Q: The target is futalosine hydrolase from Sphingobacterium.

Target sequence: MNILVVAATKEEIVHSIPFLEENDVPYLISGVGMVSTTYTLTKALQTNKPDLLIQVGIGGILDTNAALGAVYQIETDEIFELGAEDRKNFISIEQLGFGKHRFTGRAPLLSKRLPEVPKAHGITVNKVHGSEESISRLLSRYNQPVVESMEGSALFFVSEQEQIPALQYRAISNYIEPRNKEMWQIGLAVKNINVFLRELLVHLL

Starting minibinder sequence: AEEAAIRWFDTYLNKHFEEVKEKYEEEGHDYMYDLAEEFYDNNEELYEDDGEKSREELIQAIADDFEKAYEVFEKFYDFFFAN

Predicted complex (target, then binder):
Amino acid sequence: MNILVVAATKEEIVHSIPFLEENDVPYLISGVGMVSTTYTLTKALQTNKPDLLIQVGIGGILDTNAALGAVYQIETDEIFELGAEDRKNFISIEQLGFGKHRFTGRAPLLSKRLPEVPKAHGITVNKVHGSEESISRLLSRYNQPVVESMEGSALFFVSEQEQIPALQYRAISNYIEPRNKEMWQIGLAVKNINVFLRELLVHLL
Amino acid sequence: AEEAAIRWFDTYLNKHFEEVKEKYEEEGHDYMYDLAEEFYDNNEELYEDDGEKSREELIQAIADDFEKAYEVFEKFYDFFFAN
């Protein structure tokens, strides 16, 4: 099975790079954001198509009962606020009839079960939530748990377009809340997602 | 034990990033080793059950984890100092 590991930054997979190189598992540093991720991933897939895409990274969670550092599988991911405002209402691009804003990860055909981790709905944002007003709107629109990233929907969009199975995992670095930087656990989240990635790859290879 | 050390260091960085940056630029890995030794000495109970590694090997592993965590934290620093 040929696997391509995808991460927005080298730092998010820093603990795994020696293992990936020793085992000849290619990885792509896609850049931050949907635009960069869509471009870099699509371009890479034109020259070499893997059997499976695995994206790993950190994310923020809307669920104060979640443990920082926990690894979630993102099963669905959506482009946050892709649509139009009409006074107090938001009308998605799908409701307007111009396309999809939600994408579901396509499961690979495996002879072995995937490791079990909690699952969440993903949202992909261009601006990380940090104000009481924006977070209040988020709470009114989504049931918990929700995991925020800047890239996740791009993975599943490209997966659908190229017909390549994809899995997305995110370790929780922070809660989605107005201002609580002292509670952020970036180092722990990065460590944990890399420990998980290694365990996943040992299982699949 | 590894999780506890990284949680401590993330919290330490959240409060003391500019000091850590300055000392790391001056002293390099030696500074991370000093911090790791401090954590180990204050948390020896987390390491009492492992006879496979020496004190120095355990501290070195913590220091390596701290250095990697620092590099990651520095990359995302702007989120903490949105001025």

A: The structures and binding effects here are all computed, and it would take experiments to confirm them.

Q: The first step pairs Asn14Asp in the binder's helix 1 with Phe76Trp in its helix 3. What happens?

A: Predicted affinity decreases sharply, so the starting design remains the current lead. Binder Asn14 hydrogen-bonds to the backbone of target Glu182 and Trp184, while binder Phe76 rests against target Glu12 and Ile186. The variant cannot be placed reliably on the target, so there are no new contacts to compare. Aspartate lacks asparagine's hydrogen-bond donor, and tryptophan may be too bulky, but either replacement or both could be responsible.

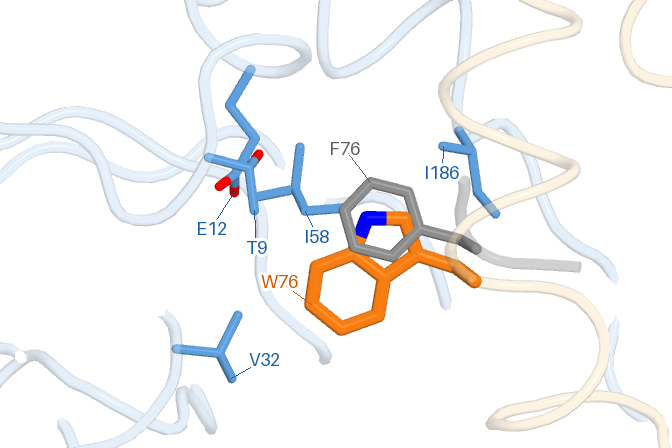
Phe76Trp, with the old side chain in gray, the new one in orange, and target Thr9, Glu12, Val32, Ile58 and Ile186 in blue. The close-ups each come from a single predicted structure, whose polar contacts are dashed; the description keeps to bonds found in a majority of the models.

Q: What about Ile6Leu with Thr11Asn, both in helix 1?

A: The pair is computed to be favorable and is carried forward. Binder Thr11 only grazes target Gln185, whereas Asn11 hydrogen-bonds to it. Binder Leu6 keeps isoleucine's contacts with target Leu188 and Lys191 but gives up Gly187. Elsewhere, binder Lys68 reaches target Val14, and target Ile186 trades its contact with binder Phe76 for one with Val72. The longer reach of the asparagine amide is a plausible benefit, though the two replacements cannot be judged separately.

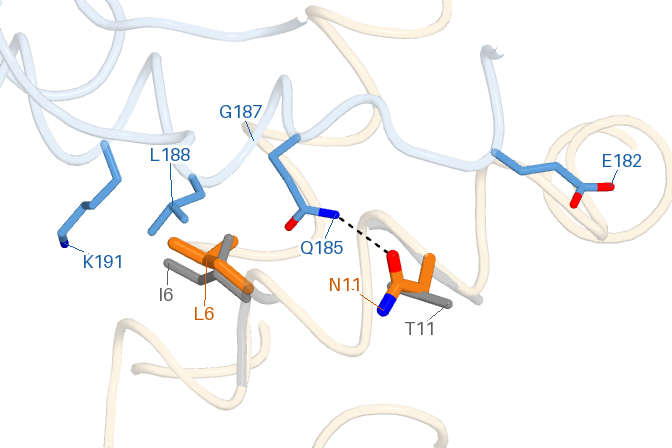
Ile6Leu and Thr11Asn, with target Glu182, Gln185, Gly187, Leu188 and Lys191.

Q: How does Leu6Met compare with that design?

A: It scores about level, so leucine stays. Methionine retains the contacts with target Leu188 and Lys191 and adds Gly187. Either nonpolar side chain seems able to cover the target's leucine and the hydrocarbon stretch of its lysine.

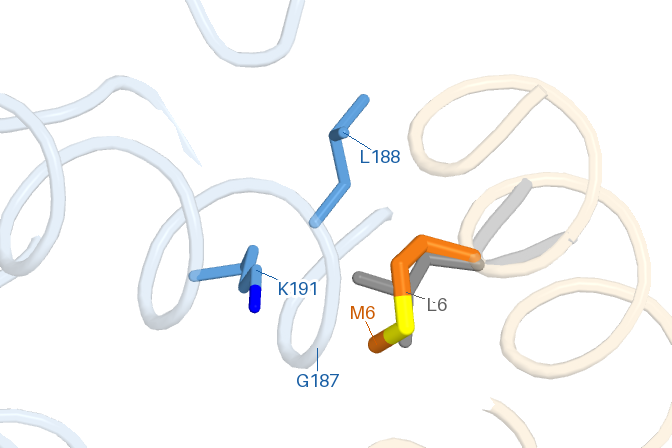
Leu6Met, with target Gly187, Leu188 and Lys191.

Q: What does Ala1Gly do, in the loop at the binder's N-terminus?

A: It is predicted to boost binding, and the variant becomes the current lead. Neither alanine nor glycine touches the target consistently, so the contacts do not explain the gain.

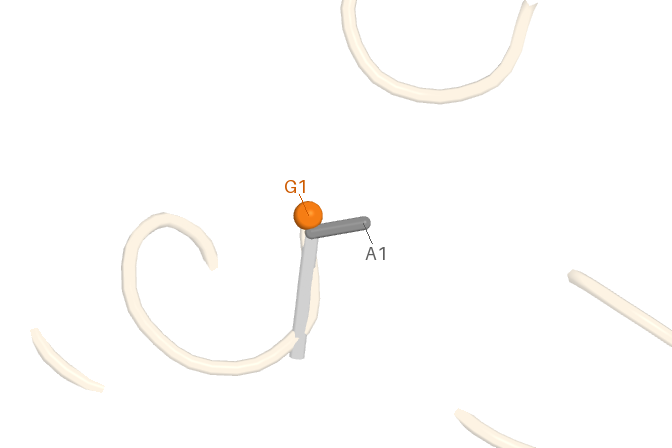
Ala1Gly, with no target residue close enough to be drawn.

Q: And Arg7Tyr, in helix 1?

A: That variant is expected to be a weaker binder, and arginine is retained. Binder Arg7 hydrogen-bonds to the backbone of target Leu68 and lies against Leu188. Tyrosine loses both and touches target Gln185 instead. A long, flexible chain with a polar tip probably spans this site more easily than a rigid ring.

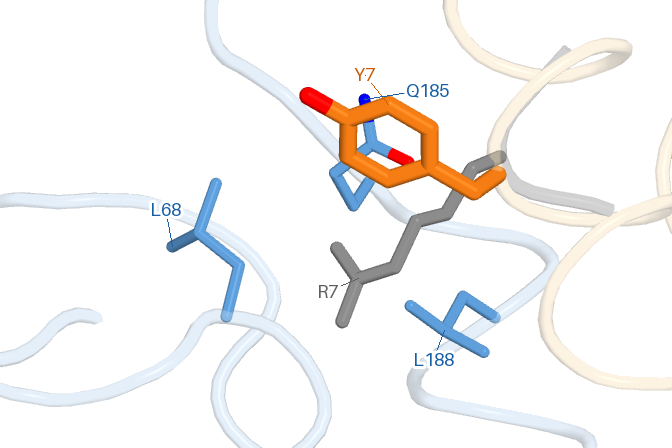
Arg7Tyr, with target Leu68, Gln185 and Leu188.

Q: The next step is Tyr70Leu, in helix 3. How does it fare?

A: Predicted affinity increases, and Leu70 joins the current lead. Neither side chain makes lasting contact with the target. The new feature is that binder Glu71 comes close to target Glu11, a meeting of like charges that would not ordinarily help, so the interface leaves this result unexplained.

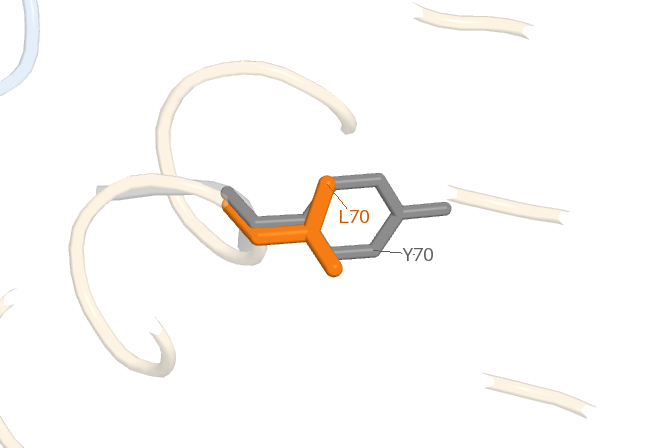
Tyr70Leu, with no target residue near enough to appear.

Q: What is the effect of Val72Tyr, on the same helix?

A: It scores far below the current lead, so valine stays. Binder Val72 sits against target Glu11, Ile186 and Val190. Tyrosine keeps these and extends to target Glu12 and Ile58. Binder Leu6 also reaches target Gly187, binder Asp10 and Phe73 gain contacts with target Ile186, and binder Glu71 is no longer close to target Glu11. These apparent gains do not account for the drop. The large ring may crowd a space suited to valine, and extra contacts need not mean a better fit.

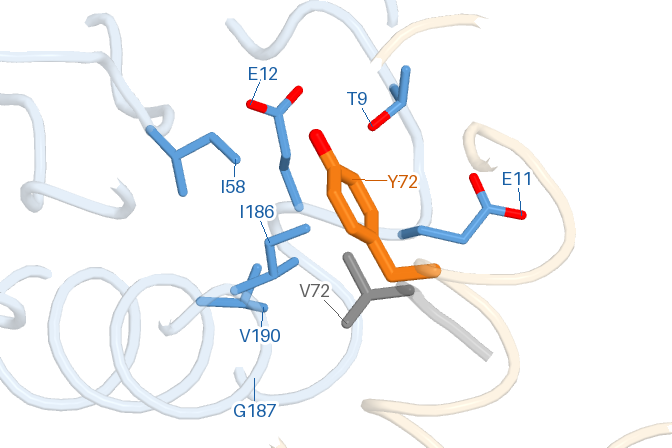
Val72Tyr, with target residues including Glu11, Glu12, Ile58, Ile186 and Val190.

Q: Back in helix 1, what comes of Glu3Asp?

A: Predicted affinity is essentially unchanged, and Glu3 is kept. Both side chains touch target Leu188, suggesting that this contact tolerates a shorter acidic residue.

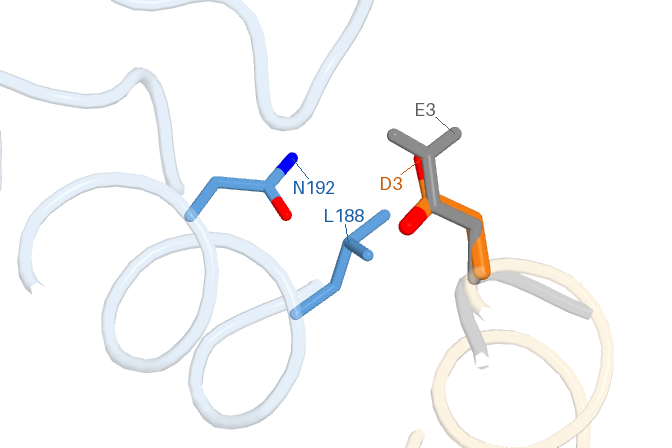
Glu3Asp, with target Leu188 and Asn192.

Q: And the neighboring replacement, Glu2Ser?

A: It is computed to be roughly neutral and is not adopted. Glutamate and serine each just brush target Lys191, so the negative charge here appears to contribute little.

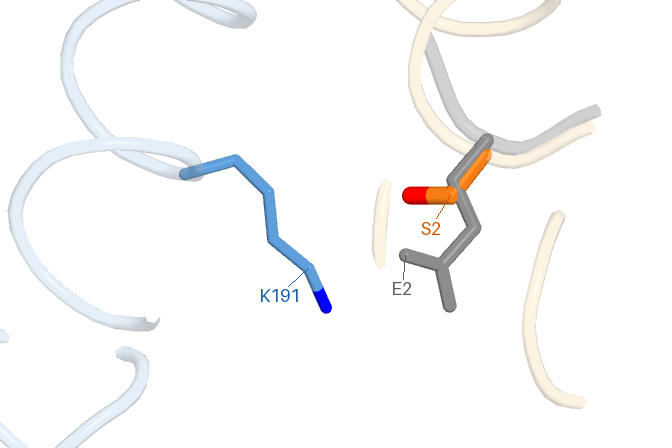
Glu2Ser, with target Lys191.

Q: How does Phe81Tyr do, in helix 3?

A: It scores about the same as the current lead, which keeps Phe81. Phenylalanine leans on target Lys181, while tyrosine only skims it. Adding the hydroxyl and loosening that contact seem to have little net effect.

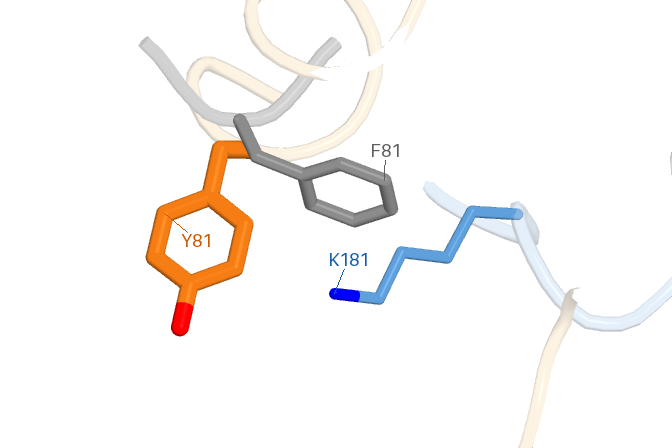
Phe81Tyr, with target Lys181.

Q: What happens with Glu71Ile and Glu74Asp together, also in helix 3?

A: This variant is expected to be a stronger binder, and both replacements are carried forward. Binder Glu71 lies against target Glu11, bringing negative charges together, whereas the uncharged Ile71 hardly touches it. Binder position 74 has no persistent target contact before or after. Relief of charge repulsion is a reasonable inference, although this step isolates neither replacement.

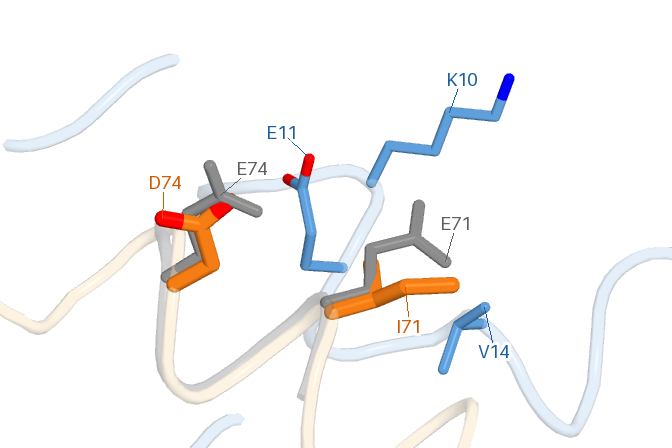
Glu71Ile and Glu74Asp, with target Lys10, Glu11 and Val14.

Q: What about Asp10Tyr in helix 1 combined with Ile71Tyr in helix 3?

A: The combination is computed to be strongly unfavorable, and neither is kept. Binder Asp10 touches target Gln185 and hydrogen-bonds to the backbone of Gly187 and Leu188. Tyr10 loses those bonds, instead hydrogen-bonding to target His15 and contacting Gly187 and Lys191. Binder Tyr71 presses on target Glu11 more than isoleucine does.

The whole binder also shifts. Its Glu2 and Glu3 form salt bridges with target Arg198 and Lys191, respectively, but its Glu3 and Leu6 leave target Leu188, and its Asn11 loses the bond to target Gln185. The small carboxylate of Asp10 may hold helix 1 in register, though Tyr71 could share the blame.

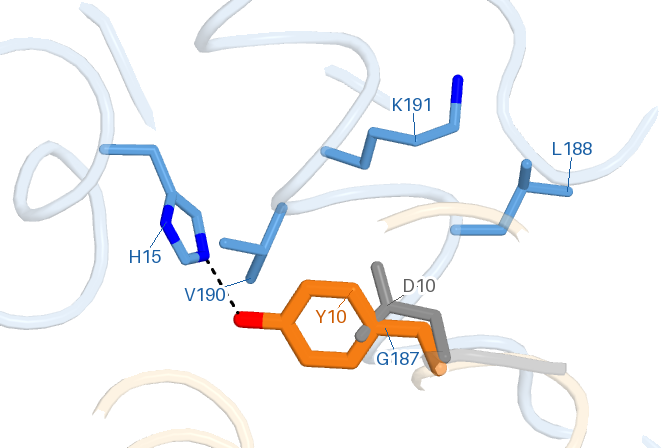
Asp10Tyr, with the old binder laid onto the new pose and target His15, Gly187, Leu188, Val190 and Lys191 drawn.

Q: How does Phe76Val turn out?

A: It is predicted to diminish binding greatly, so Phe76 stays. In the current lead, the ring contacts target Thr9 and Glu12, while valine touches Ile186 instead. Binder Phe79 also parts from target Val128, and binder Phe80 loses its backbone hydrogen bond to target Arg179. Valine is probably too small to seat this end of helix 3. The earlier tryptophan variant hints that larger is no remedy, but it also carries Asn14Asp.

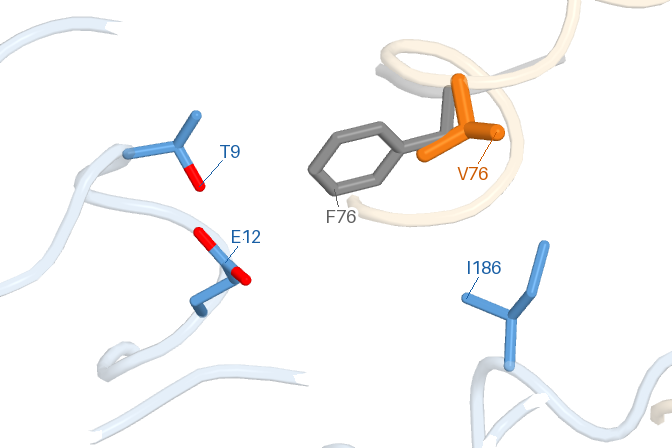
Phe76Val, with target Thr9, Glu12 and Ile186.

Q: What does Asp65Leu do, earlier in helix 3?

A: Predicted affinity decreases, and the current lead stands. Binder Asp65 forms a salt bridge with target Lys191, and leucine still touches that lysine but cannot pair with its charge. Farther along, binder Phe76 exchanges target Thr9 for Ile58 and Ile186, and binder Val72 loses target Ile186. The missing salt bridge is the simplest explanation.

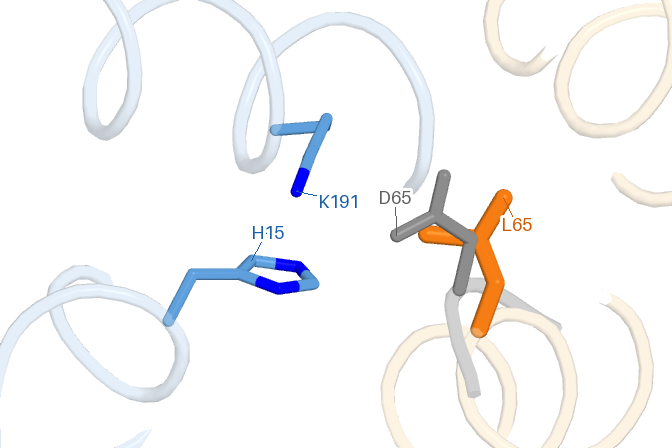
Asp65Leu, with target His15 and Lys191.

Q: And Asp65His?

A: It scores below the current lead too, so Asp65 remains. Histidine touches target Lys191 without a salt bridge, and binder Phe76 again moves from target Thr9 to Ile58 and Ile186. Since a nonpolar and a polar replacement both fall short, the negative charge is probably what matters.

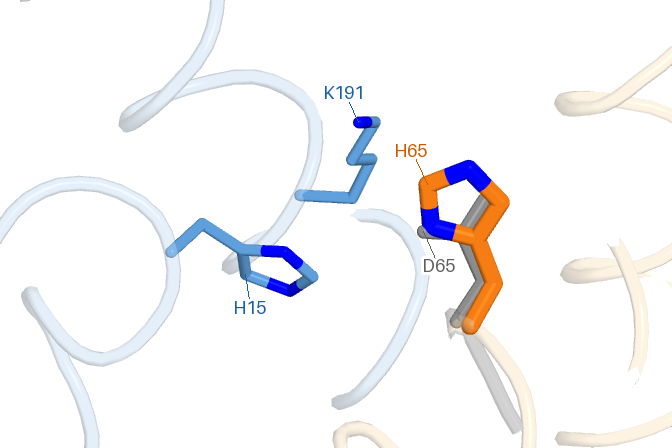
Asp65His, with target His15 and Lys191.

Q: Which design is best overall?

A: The one carrying Ala1Gly, Ile6Leu, Thr11Asn, Tyr70Leu, Glu71Ile and Glu74Asp. It scores far above the start, and its interface is predicted with confidence.

Final sequence: GEEAALRWFDNYLNKHFEEVKEKYEEEGHDYMYDLAEEFYDNNEELYEDDGEKSREELIQAIADDFEKALIVFDKFYDFFFAN

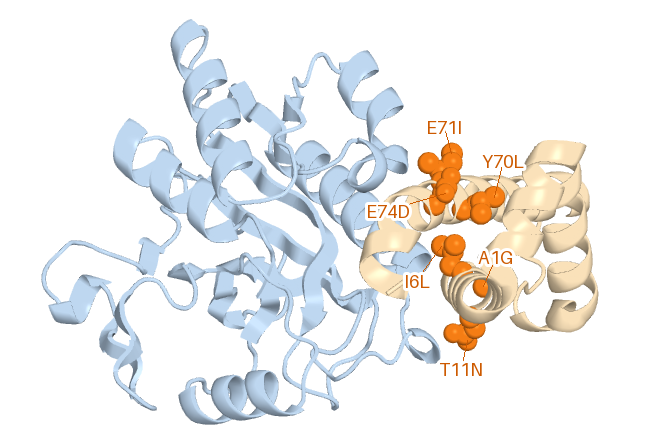
The whole final complex, with the target in pale blue, the binder in pale orange and the side chains that differ from the start as orange spheres.

Q: What does this target want from a binder?

A: On helix 1, the predictions favor short polar side chains that hydrogen-bond to the target between Lys181 and Leu188. Binder Asp10 and Asn14 engage its backbone and Asn11 meets its Gln185, though each is varied only alongside another replacement. Nearby, target Leu188 is covered by leucine or methionine at binder position 6, either acidic residue at 3, and arginine at 7.

On helix 3, they favor a negative charge at 65 facing target Lys191, a compact valine at 72 against target Ile186 and Val190, and phenylalanine at 76 beside target Thr9 and Glu12. Binder Phe79, Phe80 and Phe81 extend the nonpolar surface over target Val128, Met150, Trp184 and Ile186.

The predictions argue against tyrosine at 7 or 72, shrinking 76 to valine, and removing the charge at 65. Less certainly, they also discourage a bulky ring at 10 and an acidic side chain at 71, next to target Glu11.